The target is the HTH-type transcriptional regulator SinR.

Target sequence (residues unprefixed): MSQEGKSFGQVLRERRIAKGYSLRKFAEMVGVSPTYLSQVEQGKVDKPPTAERVRRMAELLGENVDELSALAGRMPADIQGIIKQQPTQMPELLREASGLTPEQLKQFIAKMRRAKEKDQ

Starting antibody Fv (chains H: and L:, each numbered sequentially): VH: EVQLVQSGAEVKKPGESLKISCKGSGYTFTSFTIGWVRQMPGKGLEWMGYIKPYNSYTRYSEKFKVQVTISADKSISTAYLQWSSLKASDTAMYYCARMDRPGGGYGSYGVWGQGTLVTVSS VL: DIVMTQTPLSLSVTPGQPASISCRSSQSLVDDDGENYLHWYLQKPGQSPQLLIYEVSNRFSGVPDRFSGSGSGTDFTLKISRVEAEDVGVYYCMQTKQVPYTFGQGTKVEIK

A model of the two together, with the target as the first chain:
Amino acid sequence: MSQEGKSFGQVLRERRIAKGYSLRKFAEMVGVSPTYLSQVEQGKVDKPPTAERVRRMAELLGENVDELSALAGRMPADIQGIIKQQPTQMPELLREASGLTPEQLKQFIAKMRRAKEKDQ
Amino acid sequence: EVQLVQSGAEVKKPGESLKISCKGSGYTFTSFTIGWVRQMPGKGLEWMGYIKPYNSYTRYSEKFKVQVTISADKSISTAYLQWSSLKASDTAMYYCARMDRPGGGYGSYGVWGQGTLVTVSS
Amino acid sequence: DIVMTQTPLSLSVTPGQPASISCRSSQSLVDDDGENYLHWYLQKPGQSPQLLIYEVSNRFSGVPDRFSGSGSGTDFTLKISRVEAEDVGVYYCMQTKQVPYTFGQGTKVEIK
Repeated sequence: MSQEGKSFGQVLRERRIAKGYSLRKFAEMVGVSPTYLSQVEQGKVDKPPTAERVRRMAELLGENVDELSALAGRMPADIQGIIKQQPTQMPELLREASGLTPEQLKQFIAKMRRAKEKDQ
Repeated sequence: EVQLVQSGAEVKKPGESLKISCKGSGYTFTSFTIGWVRQMPGKGLEWMGYIKPYNSYTRYSEKFKVQVTISADKSISTAYLQWSSLKASDTAMYYCARMDRPGGGYGSYGVWGQGTLVTVSS
Repeated sequence: DIVMTQTPLSLSVTPGQPASISCRSSQSLVDDDGENYLHWYLQKPGQSPQLLIYEVSNRFSGVPDRFSGSGSGTDFTLKISRVEAEDVGVYYCMQTKQVPYTFGQGTKVEIK
């Protein structure tokens, strides 16, 4: 895929341009200065944008929030909250799941969804 | 295996120049920031600065900004710390470290070099 | 600059007993995203530092569960539930909320 080997800033710039947004317009929509956005795109920042700003960027670009957050090195804000609610059990769950194939993960997720829907 | 291997110990006189190295292996070197940390004899850890190898973006602690130069050569997966004119007060252990971007964490040094002892004496 | 202050600076512990190290920052380590950028390292005698805990409470890979971190804002604590011989060394807290990154002074842990 085109993001293999590219930095977060490179991908962000490419997707912004592909969507037709100027630097200034996109910065306005995200809620940051154009100077800051330029620095982010060039990788001239000490840390990535906040998880909330990355989420906003992904939404505006029609990108997957989880994938863009991972590229930025940020855990999505909603996932951070979920883990904090169960600070022992959620890390344990993630470690147990790490050995599953993508297909096994999909099946497990579907099973959990069906169980949760029955309880509603 | 992810490793940072530093150049060997140095014994220098005041006024001499020095460039020490930190070579990364077992990972994509350009994907991670490399920091430098000083430890004076019997003292604690001091952050000196970092570099992003892919674009050479550097940041320094103000204390070290004019005293050292941090650089990298991404073609050989190596970061450098350099003095143009050493002082006796530069005698210390110098570590390089890789800034990790783990799924749940940010901004921590998870991989460290073995250290380079620099001794500057008359 | 953010000043990091550790207490105590030295700790002598009977094997099997708990230990607790405090780290205080001169300003909040919470960023706009609610994350606290505070990490703990151990430097064993004659060795490079090693990461123990990142972002307050997350154990790094291979770190025993007798190590735990807590706190938020400006006050943070590292706890060792049962100190073992291999735990001796100097413990450092470190903030990476902003450049320059800064370490605490270190807490030397010894077995008595």

All structures and binding outcomes here are computed predictions, and none has been checked by experiment.

## Mutant 1

What does H:p.Gly104Tyr + L:p.Tyr37Asn do, when H:Gly104 has no lasting contact and L:Tyr37 hydrogen-bonds to the target's Arg74?

Predicted affinity is about unchanged, so the starting design remains the reference, the best so far. H:Tyr104 lies against Val45, Lys47, Pro48 and Ala72, while L:Asn37 only grazes Lys47. The added packing may offset the lost bond.

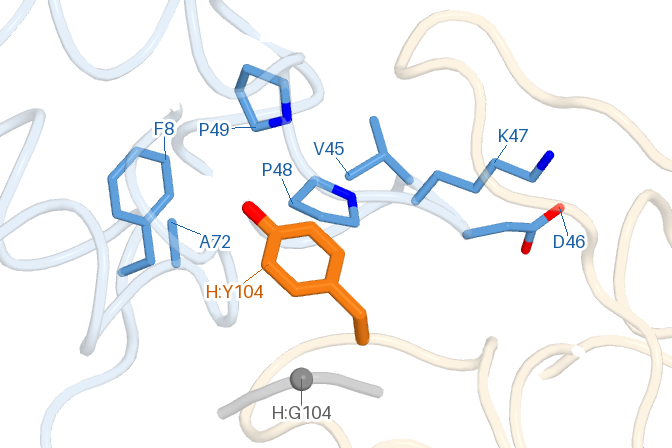
H:p.Gly104Tyr near Val45, Lys47, Pro48 and Ala72, with the old side chain gray, the new orange and target residues blue. The close-ups each come from a single predicted structure, whose polar contacts are dashed; the description keeps to bonds found in a majority of the models.

## Mutant 2

H:Phe32 has no regular partner, H:Tyr57 rests on Lys44 and Val45 and hydrogen-bonds to Asp46, and L:Tyr37 bonds to Arg74. How does H:p.Phe32Gly + H:p.Tyr57Asp + L:p.Tyr37Asn fare?

It scores far below the reference and cannot be placed reliably. H:Asp57 may repel Asp46, and H:Gly32 may loosen its loop, but their effects cannot be separated.

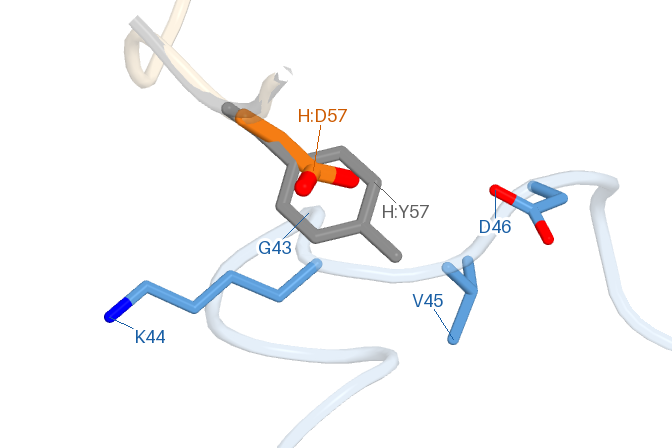
H:p.Tyr57Asp overlaid on the reference pose, near Lys44, Val45 and Asp46.

## Mutant 3

H:Gly105 brushes Gly73, and H:Tyr106 leans on Lys47 and Pro48. What if H:p.Gly105Tyr + H:p.Tyr106Ser moves the ring one position earlier?

Predicted affinity increases, and this becomes the reference. H:Tyr105 covers Lys47, Pro48 and Ala72, and H:Ser106 pairs backbone to backbone with Asp46. H:Arg101 now reaches Pro48 and the Gly73 backbone, though it nears the positive Arg74. Together the mutations seem to seat CDR-H3 more closely.

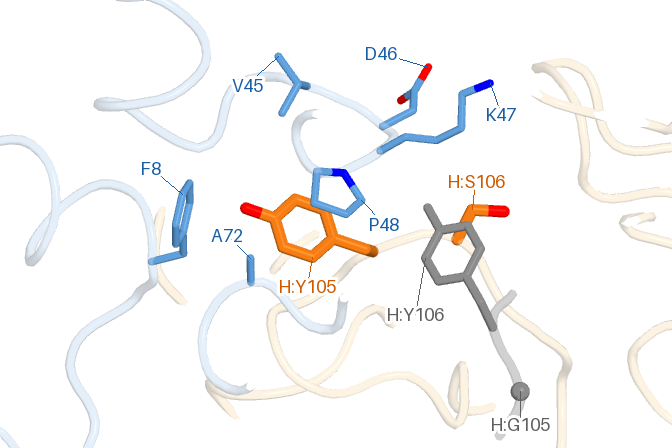
H:p.Gly105Tyr + H:p.Tyr106Ser beside Asp46, Lys47, Pro48 and Ala72.

## Mutant 4

What follows from H:p.Gly103Glu + H:p.Tyr105Gly + L:p.Val56Ala, which takes that ring off Lys47, Pro48 and Ala72 and changes two residues without stable contacts?

The mutant scores above the reference and replaces it. H:Glu103 hydrogen-bonds to the Phe8 backbone and packs against Phe8 and Ala72. H:Gly105 bonds to the Asp46 backbone, and H:Pro102 meets Gly73, while H:Arg101 leaves Pro48. The glutamate plausibly anchors the loop, although no mutant isolates it.

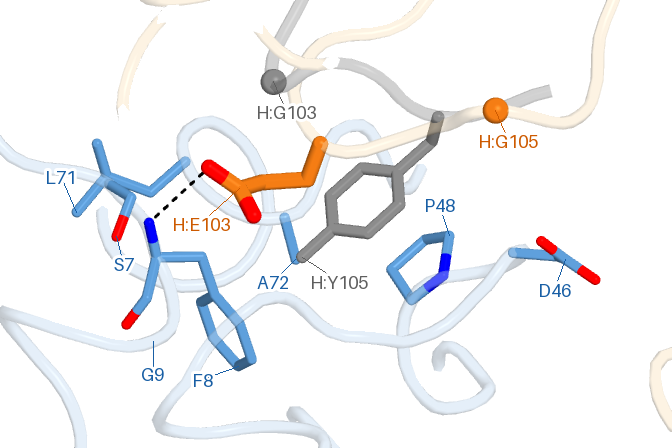
H:p.Gly103Glu + H:p.Tyr105Gly with Phe8, Asp46, Pro48 and Ala72.

## Mutant 5

Does H:p.Asp100Leu matter, given that H:Asp100 makes no consistent contact with SinR?

By the model, the mutant is more likely to bind, and it becomes the reference. H:Leu100 has no consistent contact either, so direct interactions do not explain the gain. A nonpolar residue may better support the base of CDR-H3.

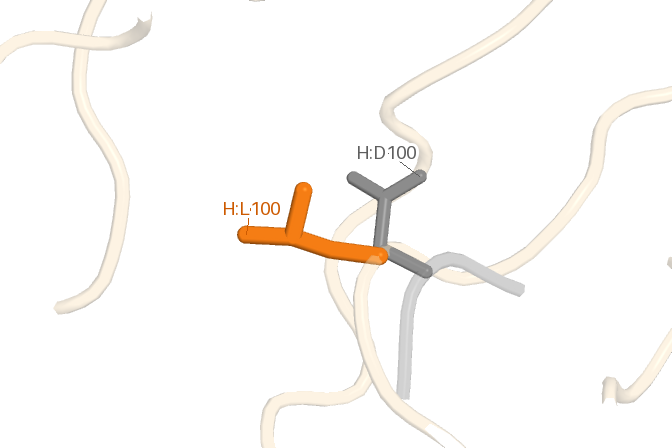
H:p.Asp100Leu, with no target residue near enough to draw.

## Mutant 6

H:Lys52 hydrogen-bonds to the Gly43 and Val45 backbone, H:Tyr57 rests on Lys44, and L:Arg59 contacts Arg95 despite their like charges. What comes of H:p.Lys52Ser + H:p.Tyr57Trp + L:p.Arg59Lys?

Predicted affinity decreases sharply, and no dependable pose emerges. One possible cause is that serine is too short to reach the backbone carbonyls that lysine bridges.

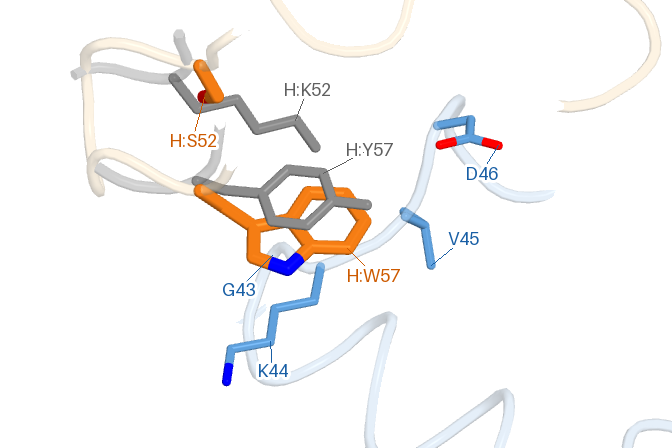
H:p.Lys52Ser + H:p.Tyr57Trp beside the stretch from Gly43 to Asp46.

## Mutant 7

L:Thr96 bonds to Lys47 through its backbone. What does a negative charge do here, in L:p.Thr96Glu?

The mutant scores level with the reference and is not kept. L:Glu96 retains the bond and adds packing and a salt bridge with Lys47, but L:Lys97 loses its own backbone bond there. These changes may cancel.

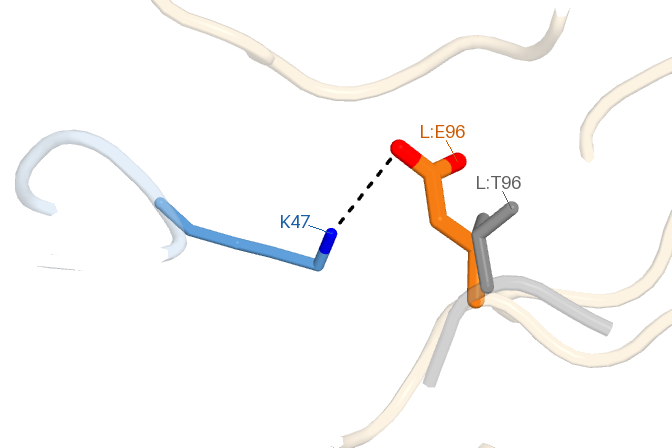
L:p.Thr96Glu next to Lys47.

## Mutant 8

How does H:p.Tyr54Lys + L:p.Tyr37Arg perform, when H:Tyr54 lies on Ser7 and L:Tyr37 touches Lys47 and bonds to Arg74?

It is less likely to bind, by the model. H:Lys54 bonds to the Gly5 backbone, but L:Arg37 puts a positive charge beside Arg74, and H:Glu103 loses its bond to Phe8. Repulsion at this basic patch is a plausible contributor.

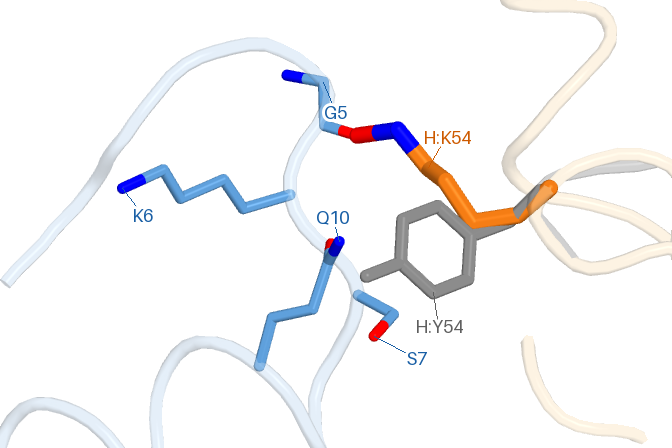
H:p.Tyr54Lys near Gly5 and Ser7.

## Mutant 9

H:Tyr54 touches Ser7, H:Arg101 rests on Gly73, and L:Glu35 skims Gln80. Where does H:p.Tyr54Asn + H:p.Arg101Ile + L:p.Glu35His land?

It scores below the reference. H:Asn54 keeps little contact with Ser7, while H:Ile101 and L:His35 touch what their predecessors did. These modest differences leave the decline unexplained.

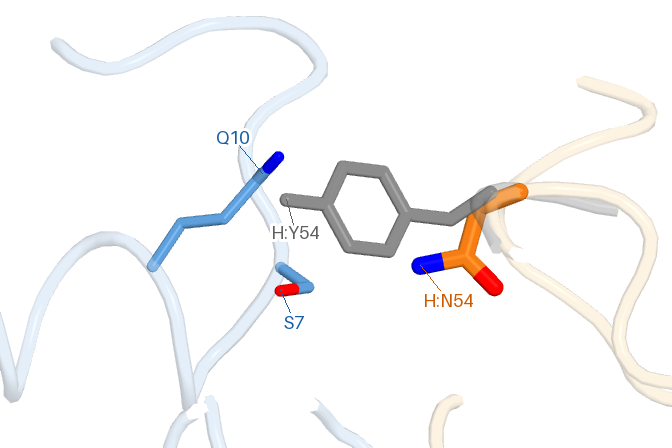
H:p.Tyr54Asn with Ser7 and Gln10.

## Mutant 10

What happens when H:p.Tyr54Ser alone removes the ring that lies on Ser7?

Predicted affinity holds about steady, and the reference stays. H:Ser54 hardly reaches Ser7, while H:Tyr50 gains packing against Asp46. The ring appears dispensable, which suggests that the previous two declines involve the accompanying mutations.

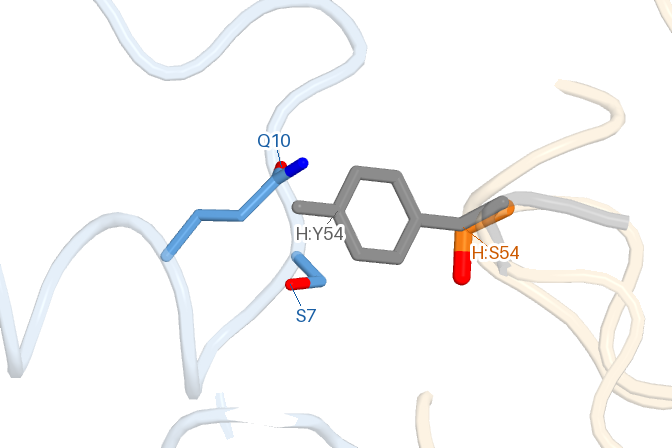
H:p.Tyr54Ser with Ser7 and Gln10.

## Mutant 11

With H:Tyr57 against Lys44 and L:Glu35 just reaching Gln80, what does H:p.Tyr57Trp + L:p.Glu35Ile change?

The mutant is about as likely to bind, by the model, and is set aside. H:Trp57 spreads over Lys44, Val45 and Asp46, L:Ile35 grazes Arg74, and H:Glu103 leaves Pro48. Either aromatic seems acceptable at H:57, which adds to the suspicion on H:p.Lys52Ser in mutant 6.

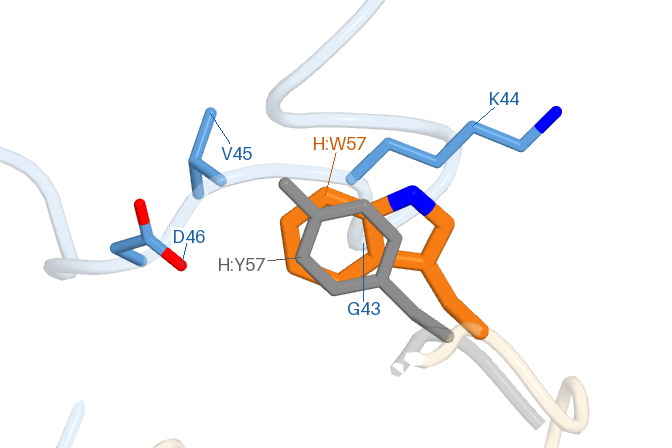
H:p.Tyr57Trp beside Lys44, Val45 and Asp46.

## Mutant 12

H:Lys52 bonds to the Gly43 and Val45 backbone, while L:Asp33 touches Thr50 and forms a salt bridge with Arg74. What if H:p.Lys52Asn + L:p.Asp33Ala neutralizes both?

The model finds binding far less likely and settles on no trustworthy pose. Probably polar anchors are lost on both chains at once, though the share of each is unknown.

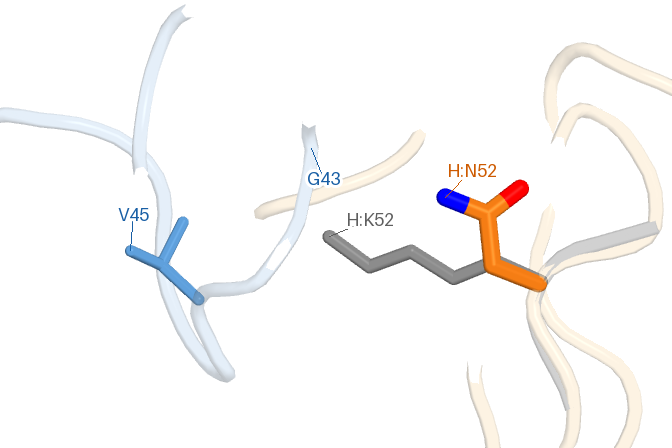
H:p.Lys52Asn overlaid on the reference pose, near Gly43 and Val45.

## Mutant 13

H:Pro102 sits against Gly73, and H:Gly105 now lightly touches Pro48, Gly73 and Arg74. How does the design respond to H:p.Pro102Val + H:p.Gly105Met?

Predicted affinity decreases greatly. H:Met105 meets Gly73, but H:Val102 and H:Arg101 lose it, and H:Glu103 comes away from Phe8. Rigid proline and flexible glycine may together allow the loop shape that positions the glutamate.

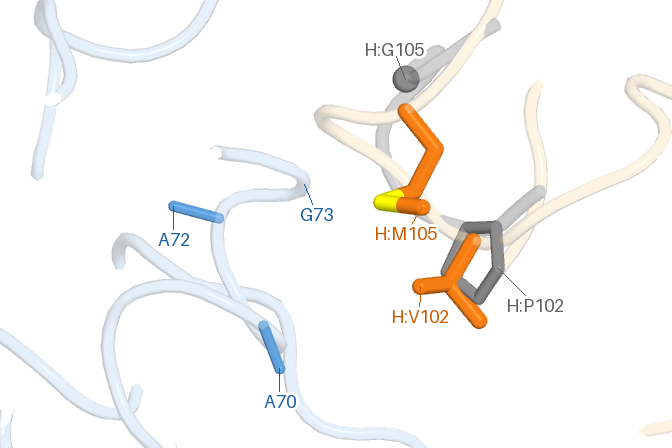
H:p.Pro102Val + H:p.Gly105Met near Ala70, Ala72 and Gly73.

## Mutant 14

What is the effect of L:p.Asp33Tyr, which replaces the acid that touches Thr50 and pairs with Arg74?

The mutant scores below the reference. L:Tyr33 lies against Thr50 and Glu52 without the salt bridge, and H:Arg59 loses its bridge to Asp46. L:Glu35 pairs with Arg74 instead, apparently without making up the difference.

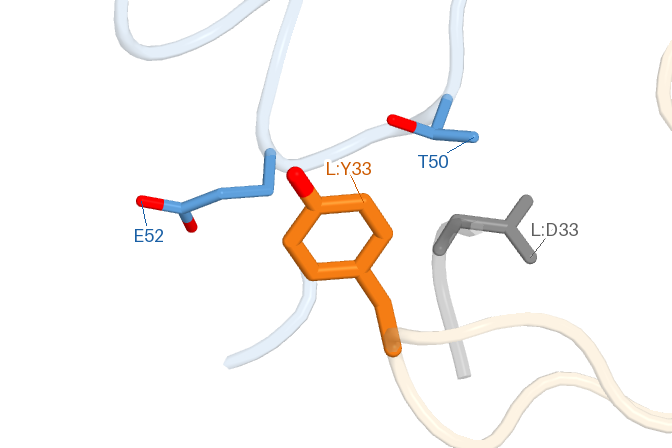
L:p.Asp33Tyr beside Thr50 and Glu52.

## Mutant 15

H:Arg59 forms a salt bridge with Asp46, and H:Gly105 skims Pro48, Gly73 and Arg74. What results from H:p.Arg59Tyr + H:p.Gly105Tyr?

There is a large decrease in predicted affinity. H:Tyr59 finds no lasting partner, H:Tyr105 rests on Gly73, and H:Glu103 loses Phe8. Tyrosine at H:105 was acceptable in mutant 3, so the cause may be the missing salt bridge, a poor fit in the since-altered loop, or both.

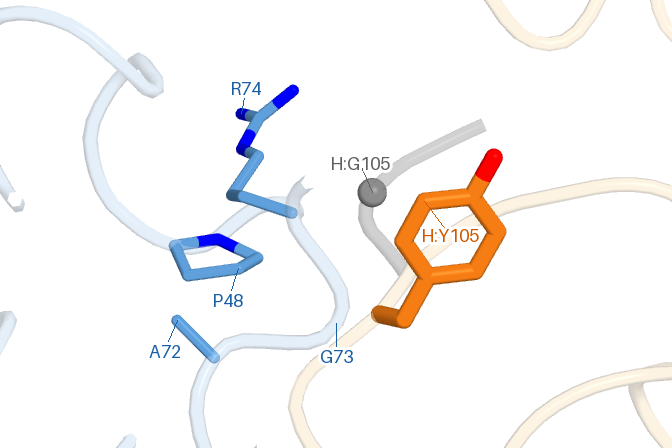
H:p.Gly105Tyr among Pro48, Ala72, Gly73 and Arg74.

## Mutant 16

H:Gly104 brushes Asp46, Lys47 and Pro48, while L:Arg59 lies against Arg95 and bonds to it through its own backbone. How does H:p.Gly104Arg + L:p.Arg59Glu compare?

It roughly ties with the reference, which stands. The pose shifts: H:Arg104 meets Pro48 close to the positive Arg74, and L:Glu59 does not pair with Arg95. New backbone bonds from H:Gly105 and H:Ser106 to Asp46 may balance the lost contacts.

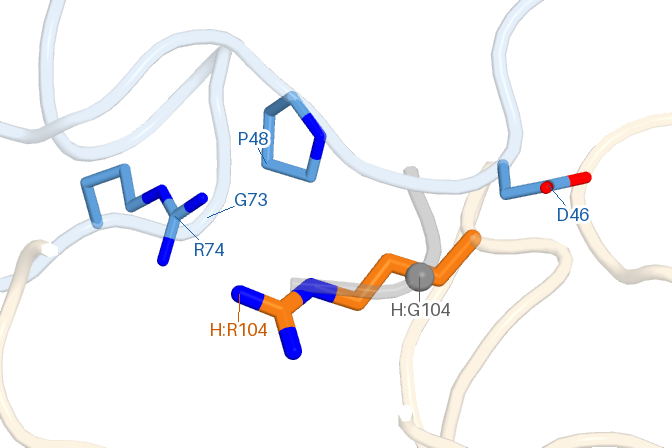
H:p.Gly104Arg near Asp46, Pro48, Gly73 and Arg74.

## What the predictions favor

The best design is mutant 5, which carries H:p.Asp100Leu + H:p.Gly103Glu + H:p.Tyr106Ser + L:p.Val56Ala. It scores far above the start, and its interface is predicted with moderate confidence.

Final sequence: VH: EVQLVQSGAEVKKPGESLKISCKGSGYTFTSFTIGWVRQMPGKGLEWMGYIKPYNSYTRYSEKFKVQVTISADKSISTAYLQWSSLKASDTAMYYCARMLRPEGGSGSYGVWGQGTLVTVSS VL: DIVMTQTPLSLSVTPGQPASISCRSSQSLVDDDGENYLHWYLQKPGQSPQLLIYEASNRFSGVPDRFSGSGSGTDFTLKISRVEAEDVGVYYCMQTKQVPYTFGQGTKVEIK

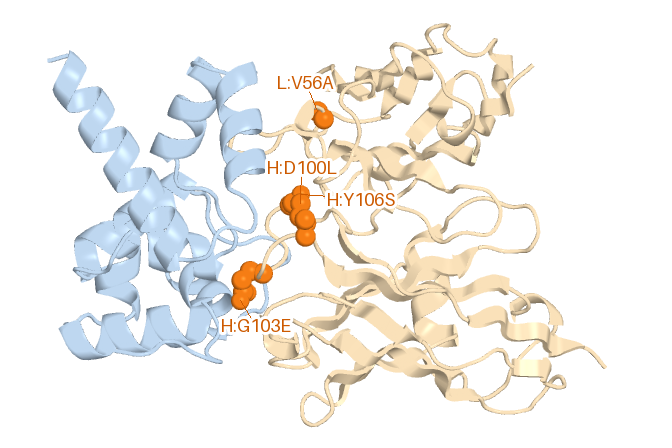
The final complex, with SinR pale blue, the antibody pale orange and side chains that differ from the start as orange spheres.

The predictions favor polar partners for SinR's loop from Gln42 to Pro48: H:Lys52 and H:Asn55 for its backbone, and H:Tyr50 and H:Arg59 for Asp46, with an aromatic at H:57 over Lys44. For the basic Lys47 and Arg74, they favor the acids L:Asp31 and L:Asp33 alongside L:Tyr37. In CDR-H3, they prefer leucine to aspartate at H:100, and they appear to favor H:Glu103 reaching Phe8, supported by H:Pro102 and small residues at H:105 and H:106.

H:54 and H:104 seem more tolerant, and added contacts alone do not ensure higher predicted affinity. The changes to avoid, mostly inferred from combined mutations, are shortening H:Lys52, removing the salt bridges of H:Arg59 or L:Asp33, placing an acid at H:57 or a base at L:37, and crowding the loop around H:Glu103 with a bulky residue at H:105.